The target is a pentapeptide repeat-containing protein from Streptomyces.

Target sequence: MSTSPAPARRPHWPHCRRGADPTTDPVGCCGIHVPGYTTCLAHLDDRGRNTYLASLTPGADIDHRGTPFTQNLLQSLLRSLRDPTTGKPHLGKAWFSRATFTGPAHFDGARFAGGALFHEATFTHDARFDSVTFSDHAEFGGGDLHGRRHVQRGDVREGRRVPRGEVRQ

Starting nanobody, numbered sequentially along the chain: QVQLQESGGGLVQAGGSLRLSCAVSGITFKRAAMYWYRQAPGKQRELVAIIYFSGFTDYADSAKGRFTISRDNTKNTVYLQMDNLKPEDTAVYYCNAERGGVHYWGQGTQVTVSS

Modelled complex:
Amino acid sequence: MSTSPAPARRPHWPHCRRGADPTTDPVGCCGIHVPGYTTCLAHLDDRGRNTYLASLTPGADIDHRGTPFTQNLLQSLLRSLRDPTTGKPHLGKAWFSRATFTGPAHFDGARFAGGALFHEATFTHDARFDSVTFSDHAEFGGGDLHGRRHVQRGDVREGRRVPRGEVRQ
Amino acid sequence: QVQLQESGGGLVQAGGSLRLSCAVSGITFKRAAMYWYRQAPGKQRELVAIIYFSGFTDYADSAKGRFTISRDNTKNTVYLQMDNLKPEDTAVYYCNAERGGVHYWGQGTQVTVSS
Repeated sequence: MSTSPAPARRPHWPHCRRGADPTTDPVGCCGIHVPGYTTCLAHLDDRGRNTYLASLTPGADIDHRGTPFTQNLLQSLLRSLRDPTTGKPHLGKAWFSRATFTGPAHFDGARFAGGALFHEATFTHDARFDSVTFSDHAEFGGGDLHGRRHVQRGDVREGRRVPRGEVRQ
Repeated sequence: QVQLQESGGGLVQAGGSLRLSCAVSGITFKRAAMYWYRQAPGKQRELVAIIYFSGFTDYADSAKGRFTISRDNTKNTVYLQMDNLKPEDTAVYYCNAERGGVHYWGQGTQVTVSS
């Protein structure tokens, strides 16, 4: 592993800092604050998390840059955005830059009505985007080196998983 | 080899405007994410703006509303238009390109905003 030039590890957004240690890890968790809280979605207590998730409606814009997602946390978020007429997640603009997905990340059937930003996101297990619709651009540059990723551009019907490479504008 | 060359820095009065350019070679520019950072004396280097290869932009709070990042893929060049400059904007501004998780840095160009 090569040491990169001392790039700014500190995110440019207000971040959670869970686990920060002045000596060993002065930055801590990079997840963006949930509005009204000083932690990211992953590190909210159950009451705060449930309050935030209950405030979401299908088509909402979300911003969880830098947030560490477990499989269960991601599924809870997507469930809160489920369109009751289709039964599938419906997101507006969705920002996941530098988010980490520490378990399987299943976005199957989701609709992204706005821009979807996964730049520098890390997927340590499978990432599935089967039958996903991107109504605007999707950005996946700088991603994780582990697990499978399937990226499809545009409106995609239910079907087999097929690698598409980078999304084009 | 990857080369990034910034230009357009200089001395400007408060309230003025300046346009930085960064010409990039040695990578596939149209698939690179482009960044502007700045570093004032005695301060940590901080992000100013990002433009992704898809065209999405992201700005630090200090830049929102005053600075605009843009790119021209036919000239392999990224720009930072800086308006309503303040003395606090005085810094060395660095261009950065990211491709495949690897970051490449320019030498920087000095911007000095006089009061």

All structures and effects described here come from modelling and are unverified by experiment.

## Mutant 1

The binder's edits are Y to F at position 52, F to I at 53 and D to E at 58, all in CDR2. Y52 rests against target L117, H119 and E139, and F53 against E139. D58 hydrogen-bonds to target H12, forms a salt bridge with R65 and leans on W95.

Predicted binding is weaker than for the parent, the best design so far. The mutant has no reliable placement, so the responsible edit is unclear.

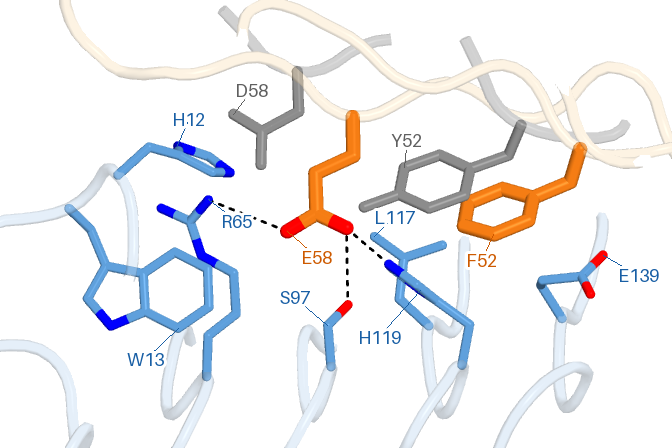
Binder edits D to E at 58 and Y to F at 52 near target H12, R65 and H119, with old side chains gray, new ones orange and target residues blue. Dashes in these pictures mark polar contacts in a single prediction; the text goes by what most predictions agree on, which may be fewer bonds.

## Mutant 2

The edits are S to D at position 54, T to N at 57 and R to Y at 99. S54 hydrogen-bonds to target E139, T57 grazes W95, and R99 has no steady partner.

The computed verdict is destabilizing for binding, and the pose is uncertain. An acid at 54 might repel target E139.

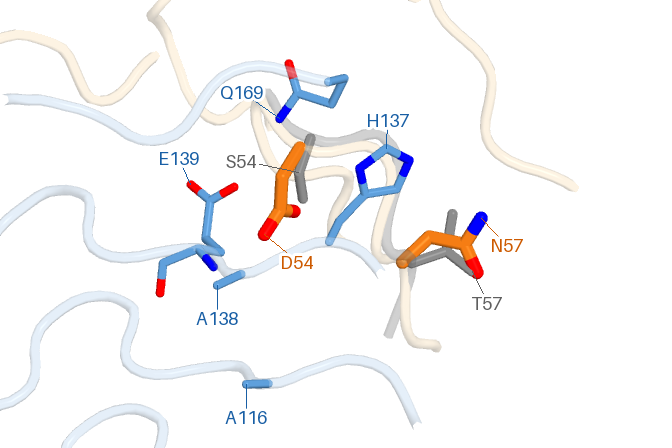
S to D at 54 and T to N at 57, overlaid on the parent's pose near target H137 and E139.

## Mutant 3

The edits are Y to F at position 35, D to G at 58 and R to K at 99. Y35 brushes target H119 and E120, D58 holds H12, R65 and W95, and R99 is free.

Grafting these onto the parent loosens its predicted grip, leaving no dependable pose. The likeliest cause is glycine, which removes the carboxylate that pairs with target R65.

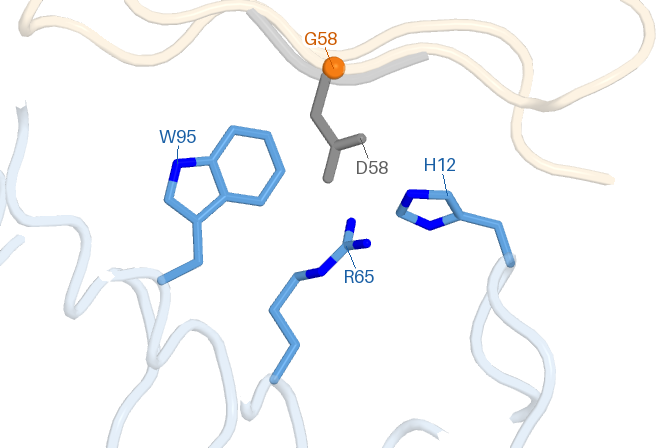
D to G at 58, overlaid on the parent's pose beside target H12, R65 and W95.

## Mutant 4

The edits are R to M at position 31, S to Y at 54 and D to N at 58. R31 has no lasting contact, while S54 bonds to target E139 and D58 to H12 and R65.

The modelled association deteriorates, and the binder finds no settled position. Lost charge at 58 or added bulk at 54 could be responsible.

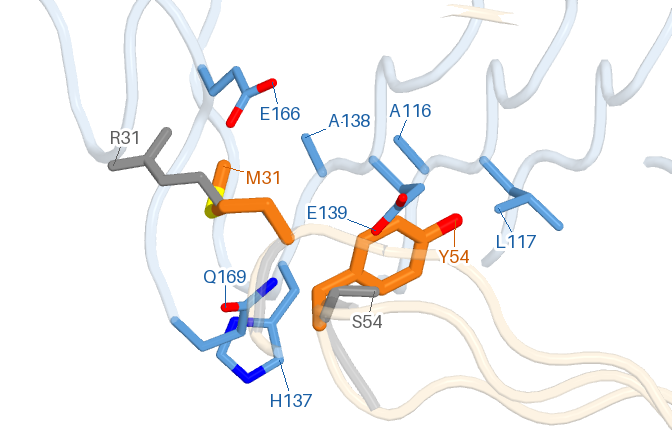
S to Y at 54 and R to M at 31, overlaid on the parent's pose near target H137 and E139.

## Mutant 5

The only edit is D to Q at position 58, facing target H12, R65 and W95.

Swapping in glutamine is expected to give a weaker binder, with no trustworthy pose. Glutamine can hydrogen-bond but is longer and neutral, suggesting that this site needs aspartate's charge, its short reach or both.

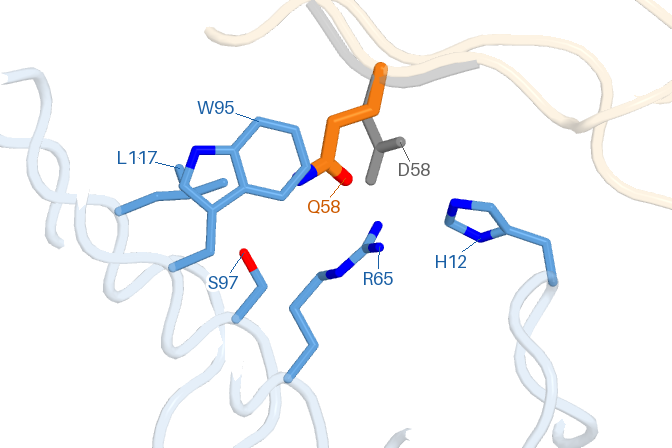
D to Q at 58, overlaid on the parent's pose beside target H12, R65 and W95.

## Mutant 6

The edit is A to Y at position 33 in CDR1, where alanine just reaches target H119.

Predicted binding is stronger, and this mutant becomes the parent. Y33 packs against target H119 and G141 and hydrogen-bonds to E139 and the G141 backbone. Tyrosine probably fills vacant space while bringing its hydroxyl to polar partners. The pose shifts: binder Y37 meets target P7, S54 meets H137, K64 nears the like-charged R65, and F53 eases off E139.

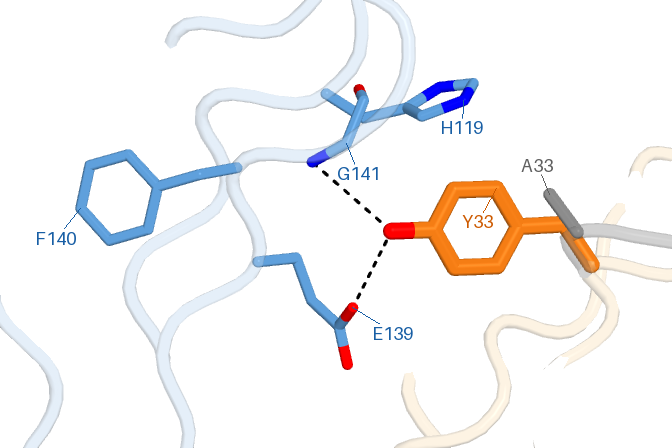
A to Y at 33 beside target H119, E139 and G141.

## Mutant 7

The edits are F to V at position 53, S to R at 54 and Y to K at 104. F53 skims target E139, S54 lies against H137 and hydrogen-bonds to E139, and Y104 rests on T3.

The set is predicted to destabilize binding. V53 still skims target E139. R54 keeps the packing and a backbone hydrogen bond to E139 but loses serine's other bond, and K104 leaves T3. Either loss could contribute.

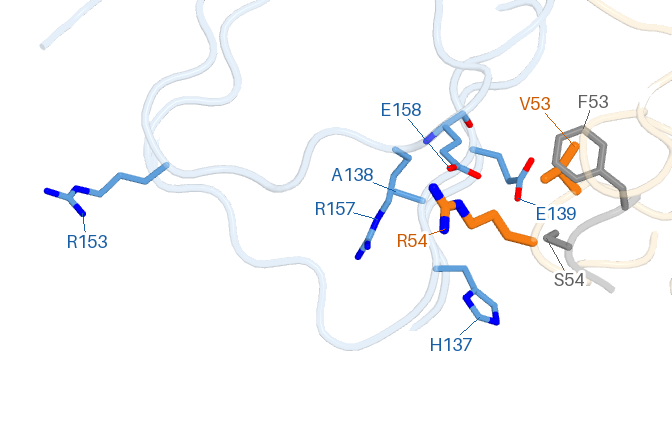
S to R at 54 and F to V at 53 near target H137 and E139.

## Mutant 8

The edits are K to S at position 30, F to V at 53 and F to M at 56. K30 has no steady partner, F53 grazes target E139, and F56 covers G115, A116, H137 and E139.

Grafting these on improves the modelled grip, and all are carried forward. S30 stays free, V53 grazes target E139, and M56 covers the same patch except A116. The pose shifts, and binder Y104 leaves target T3. Flexible methionine may fit better, but the contacts do not explain the gain.

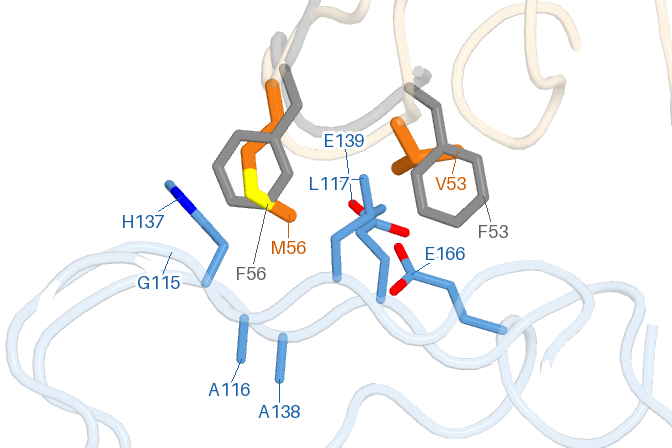
F to M at 56 and F to V at 53 near target G115, H137 and E139.

## Mutant 9

The edits are Y to N at position 35, M to E at 56 and D to E at 58. Y35 brushes target H119, M56 covers G115, H137 and E139, and D58 holds H12, R65 and W95.

The computed association deteriorates sharply, with no credible pose. E56 would put an acid beside target E139, while E58 keeps its charge but may overreach.

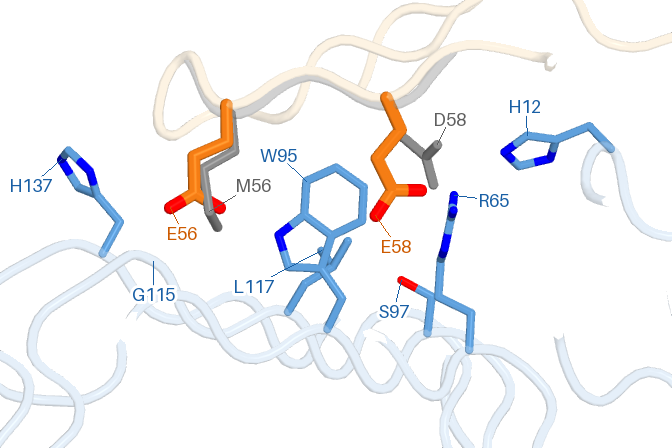
M to E at 56 and D to E at 58, overlaid on the parent's pose near target H12, R65 and H137.

## Mutant 10

The edit is G to A at position 100 in CDR3, where glycine lightly touches target Q169.

Swapping in alanine is expected to leave a roughly equal binder, and the parent is retained. The pose shifts and A100 finds no steady partner, so the original contact probably matters little.

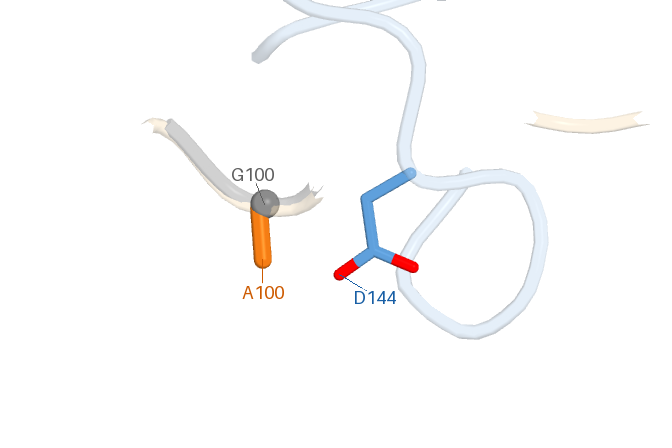
G to A at 100 near target D144, with the parent overlaid on the new pose.

## Mutant 11

The edits are V to Y at position 53, D to M at 58 and Y to N at 59. V53 skims target E139, D58 holds H12, R65 and W95, and Y59 grazes H12.

Predicted binding is far weaker, and the placement is unresolved. Methionine cannot replace aspartate's salt bridge, though the other edits may also cost something.

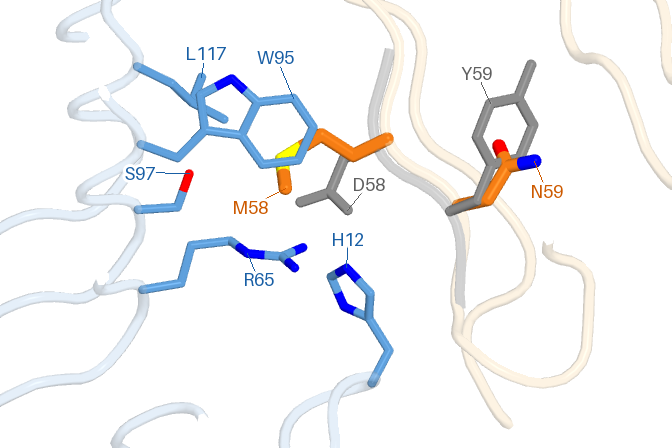
D to M at 58 and Y to N at 59, overlaid on the parent's pose near target H12, R65 and W95.

## Mutant 12

The edits are Y to I at position 33, Y to K at 35 and G to K at 101. Y33 engages target H119, E139 and G141, Y35 brushes H119, and G101 has no partner.

The computed verdict is stabilizing, and this mutant becomes the parent. I33 retains only the packing on target H119, K35 brushes H119, and K101 forms a salt bridge with D144. As the pose shifts, binder E98 settles against target H119, while S54 loses its hydrogen bonds to E139 and M56 its packing there. The new salt bridge may outweigh these losses, although its effect is not isolated.

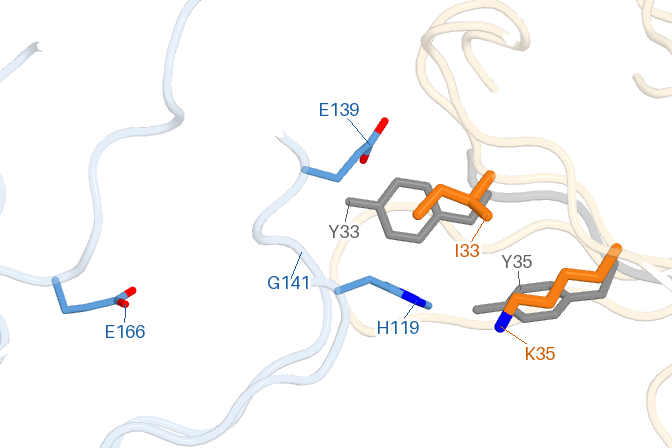
Y to I at 33 and Y to K at 35 near target H119, E139 and G141.

## Mutant 13

The edits are M to S at position 56, Y to E at 59 and K to S at 101. M56 lies on target G115 and L117, Y59 grazes H12, and K101 pairs with D144.

Grafting these on greatly loosens the predicted grip, and no convincing pose remains. The serines probably give up both nonpolar packing and the salt bridge.

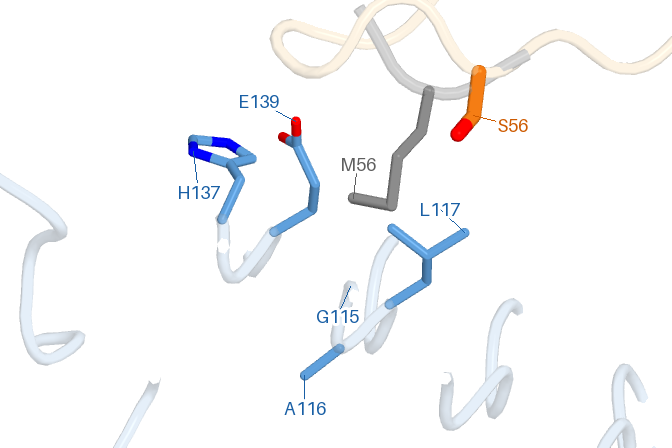
M to S at 56 near target G115, L117 and H137.

## Mutant 14

The edit is S to L at position 54, where serine rests against target H137.

With leucine, the modelled association deteriorates steeply. L54 still packs against target H137 and adds a backbone hydrogen bond to it, so the contacts do not explain the drop. A branched, nonpolar side chain may suit this polar spot poorly.

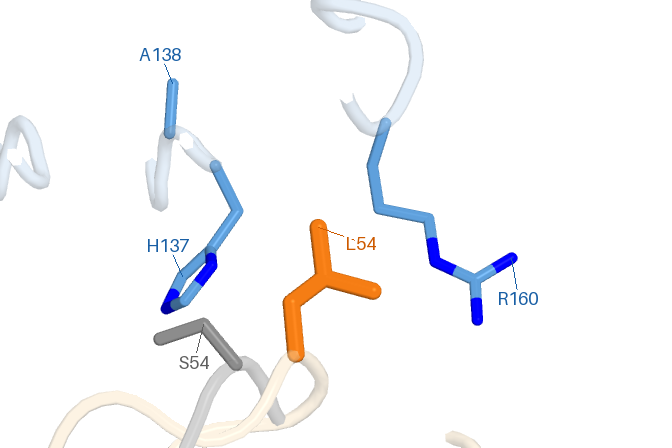
S to L at 54 near target H137, A138 and R160.

## Mutant 15

The edit is V to F at position 53, where valine only skims target E139.

Restoring phenylalanine is expected to give a much weaker binder. F53 presses against target E139, perhaps shielding its charge from water without offering a hydrogen bond. Earlier parents carried F53, so the penalty may depend on context.

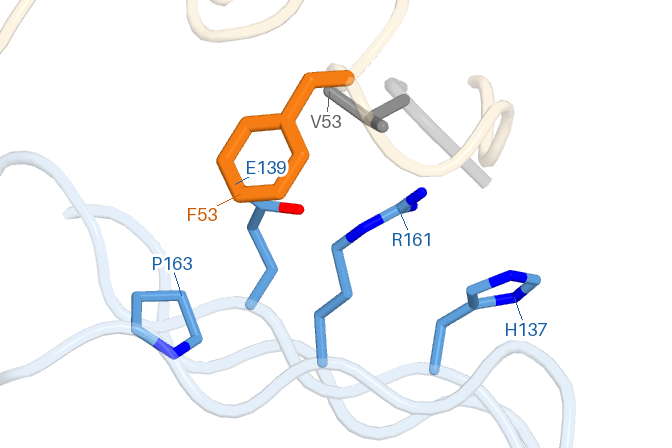
V to F at 53 near target H137, E139 and R161.

## Mutant 16

The edits are A to S at position 32, I to Y at 33 and S to R at 54. A32 has no steady contact, I33 rests on target H119, and S54 on H137.

Predicted binding is stronger, and all these edits are carried forward. S32 stays free, while Y33 regains its packing and hydrogen bonds at target E139 and G141. R54 packs against target H137 and makes a backbone hydrogen bond to it, but approaches the like-charged R161. Tyrosine is the likeliest contributor, given mutant 6, though credit cannot be separated here.

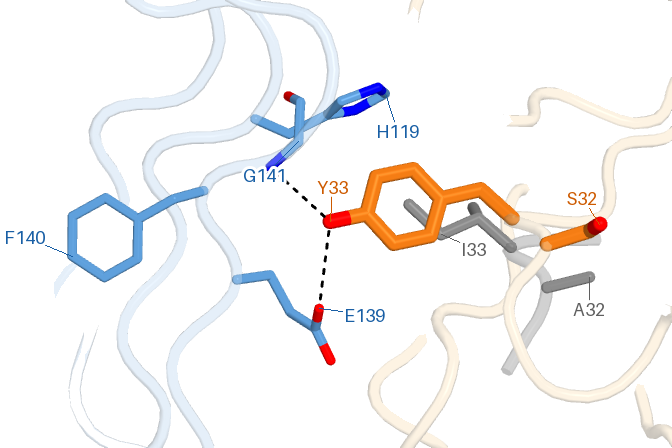
I to Y at 33 and A to S at 32 near target H119, E139 and G141.

## Mutant 17

The edit is K to R at position 101, where lysine pairs with target D144 and hydrogen-bonds to the G143 backbone.

The computed verdict is about neutral, so lysine stays. R101 keeps these interactions despite a shift in pose, suggesting that either long, positive side chain serves.

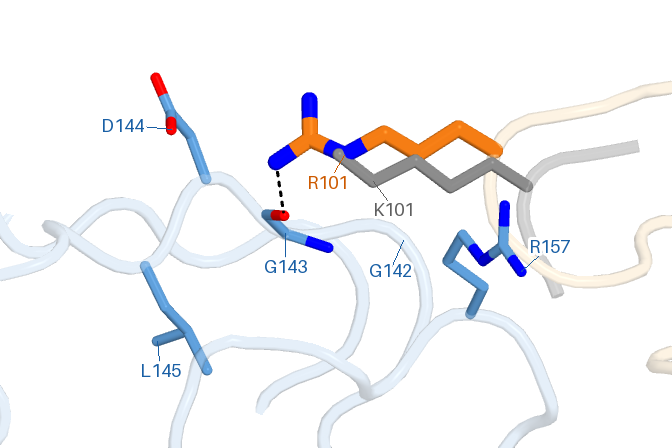
K to R at 101 beside target G143 and D144.

## What the predictions favor

The best design is mutant 16, with a confidently modelled interface and predicted binding far stronger than at the start.

Final sequence: QVQLQESGGGLVQAGGSLRLSCAVSGITFSRSYMKWYRQAPGKQRELVAIIYVRGMTDYADSAKGRFTISRDNTKNTVYLQMDNLKPEDTAVYYCNAERGKVHYWGQGTQVTVSS

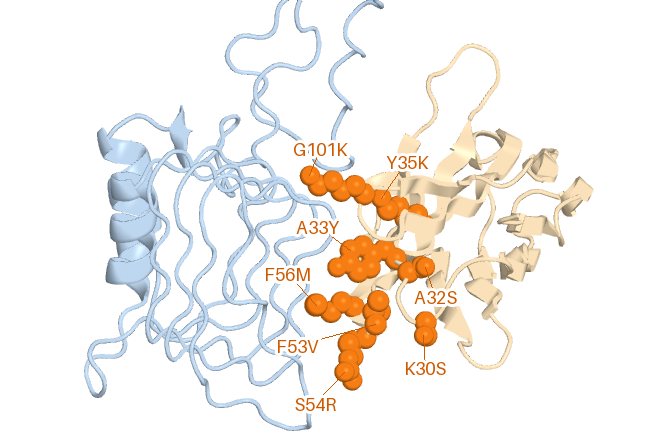
The final complex, with the target pale blue, the binder pale orange and side chains that differ from the start as orange spheres.

The predictions favor aspartate at binder position 58, facing target H12, R65 and W95; every mutant replacing it fares worse, even with glutamate. Tyrosine at 33 suits target H119, E139 and G141 by combining packing with hydrogen bonds. Lysine or arginine at 101 complements target D144.

Between these sites, binder Y52 and M56 cover the surface around target L117 and E139, and binder Y52 and E98 hydrogen-bond to target H119. Position 53 does best with small valine in the later designs, and 54 accepts polar serine or, depending on context, arginine.

The predictions argue against leucine at 54 and a return to phenylalanine at 53. More tentatively, they discourage acids at 54 or 56 near target E139, and serines in place of binder M56 and K101.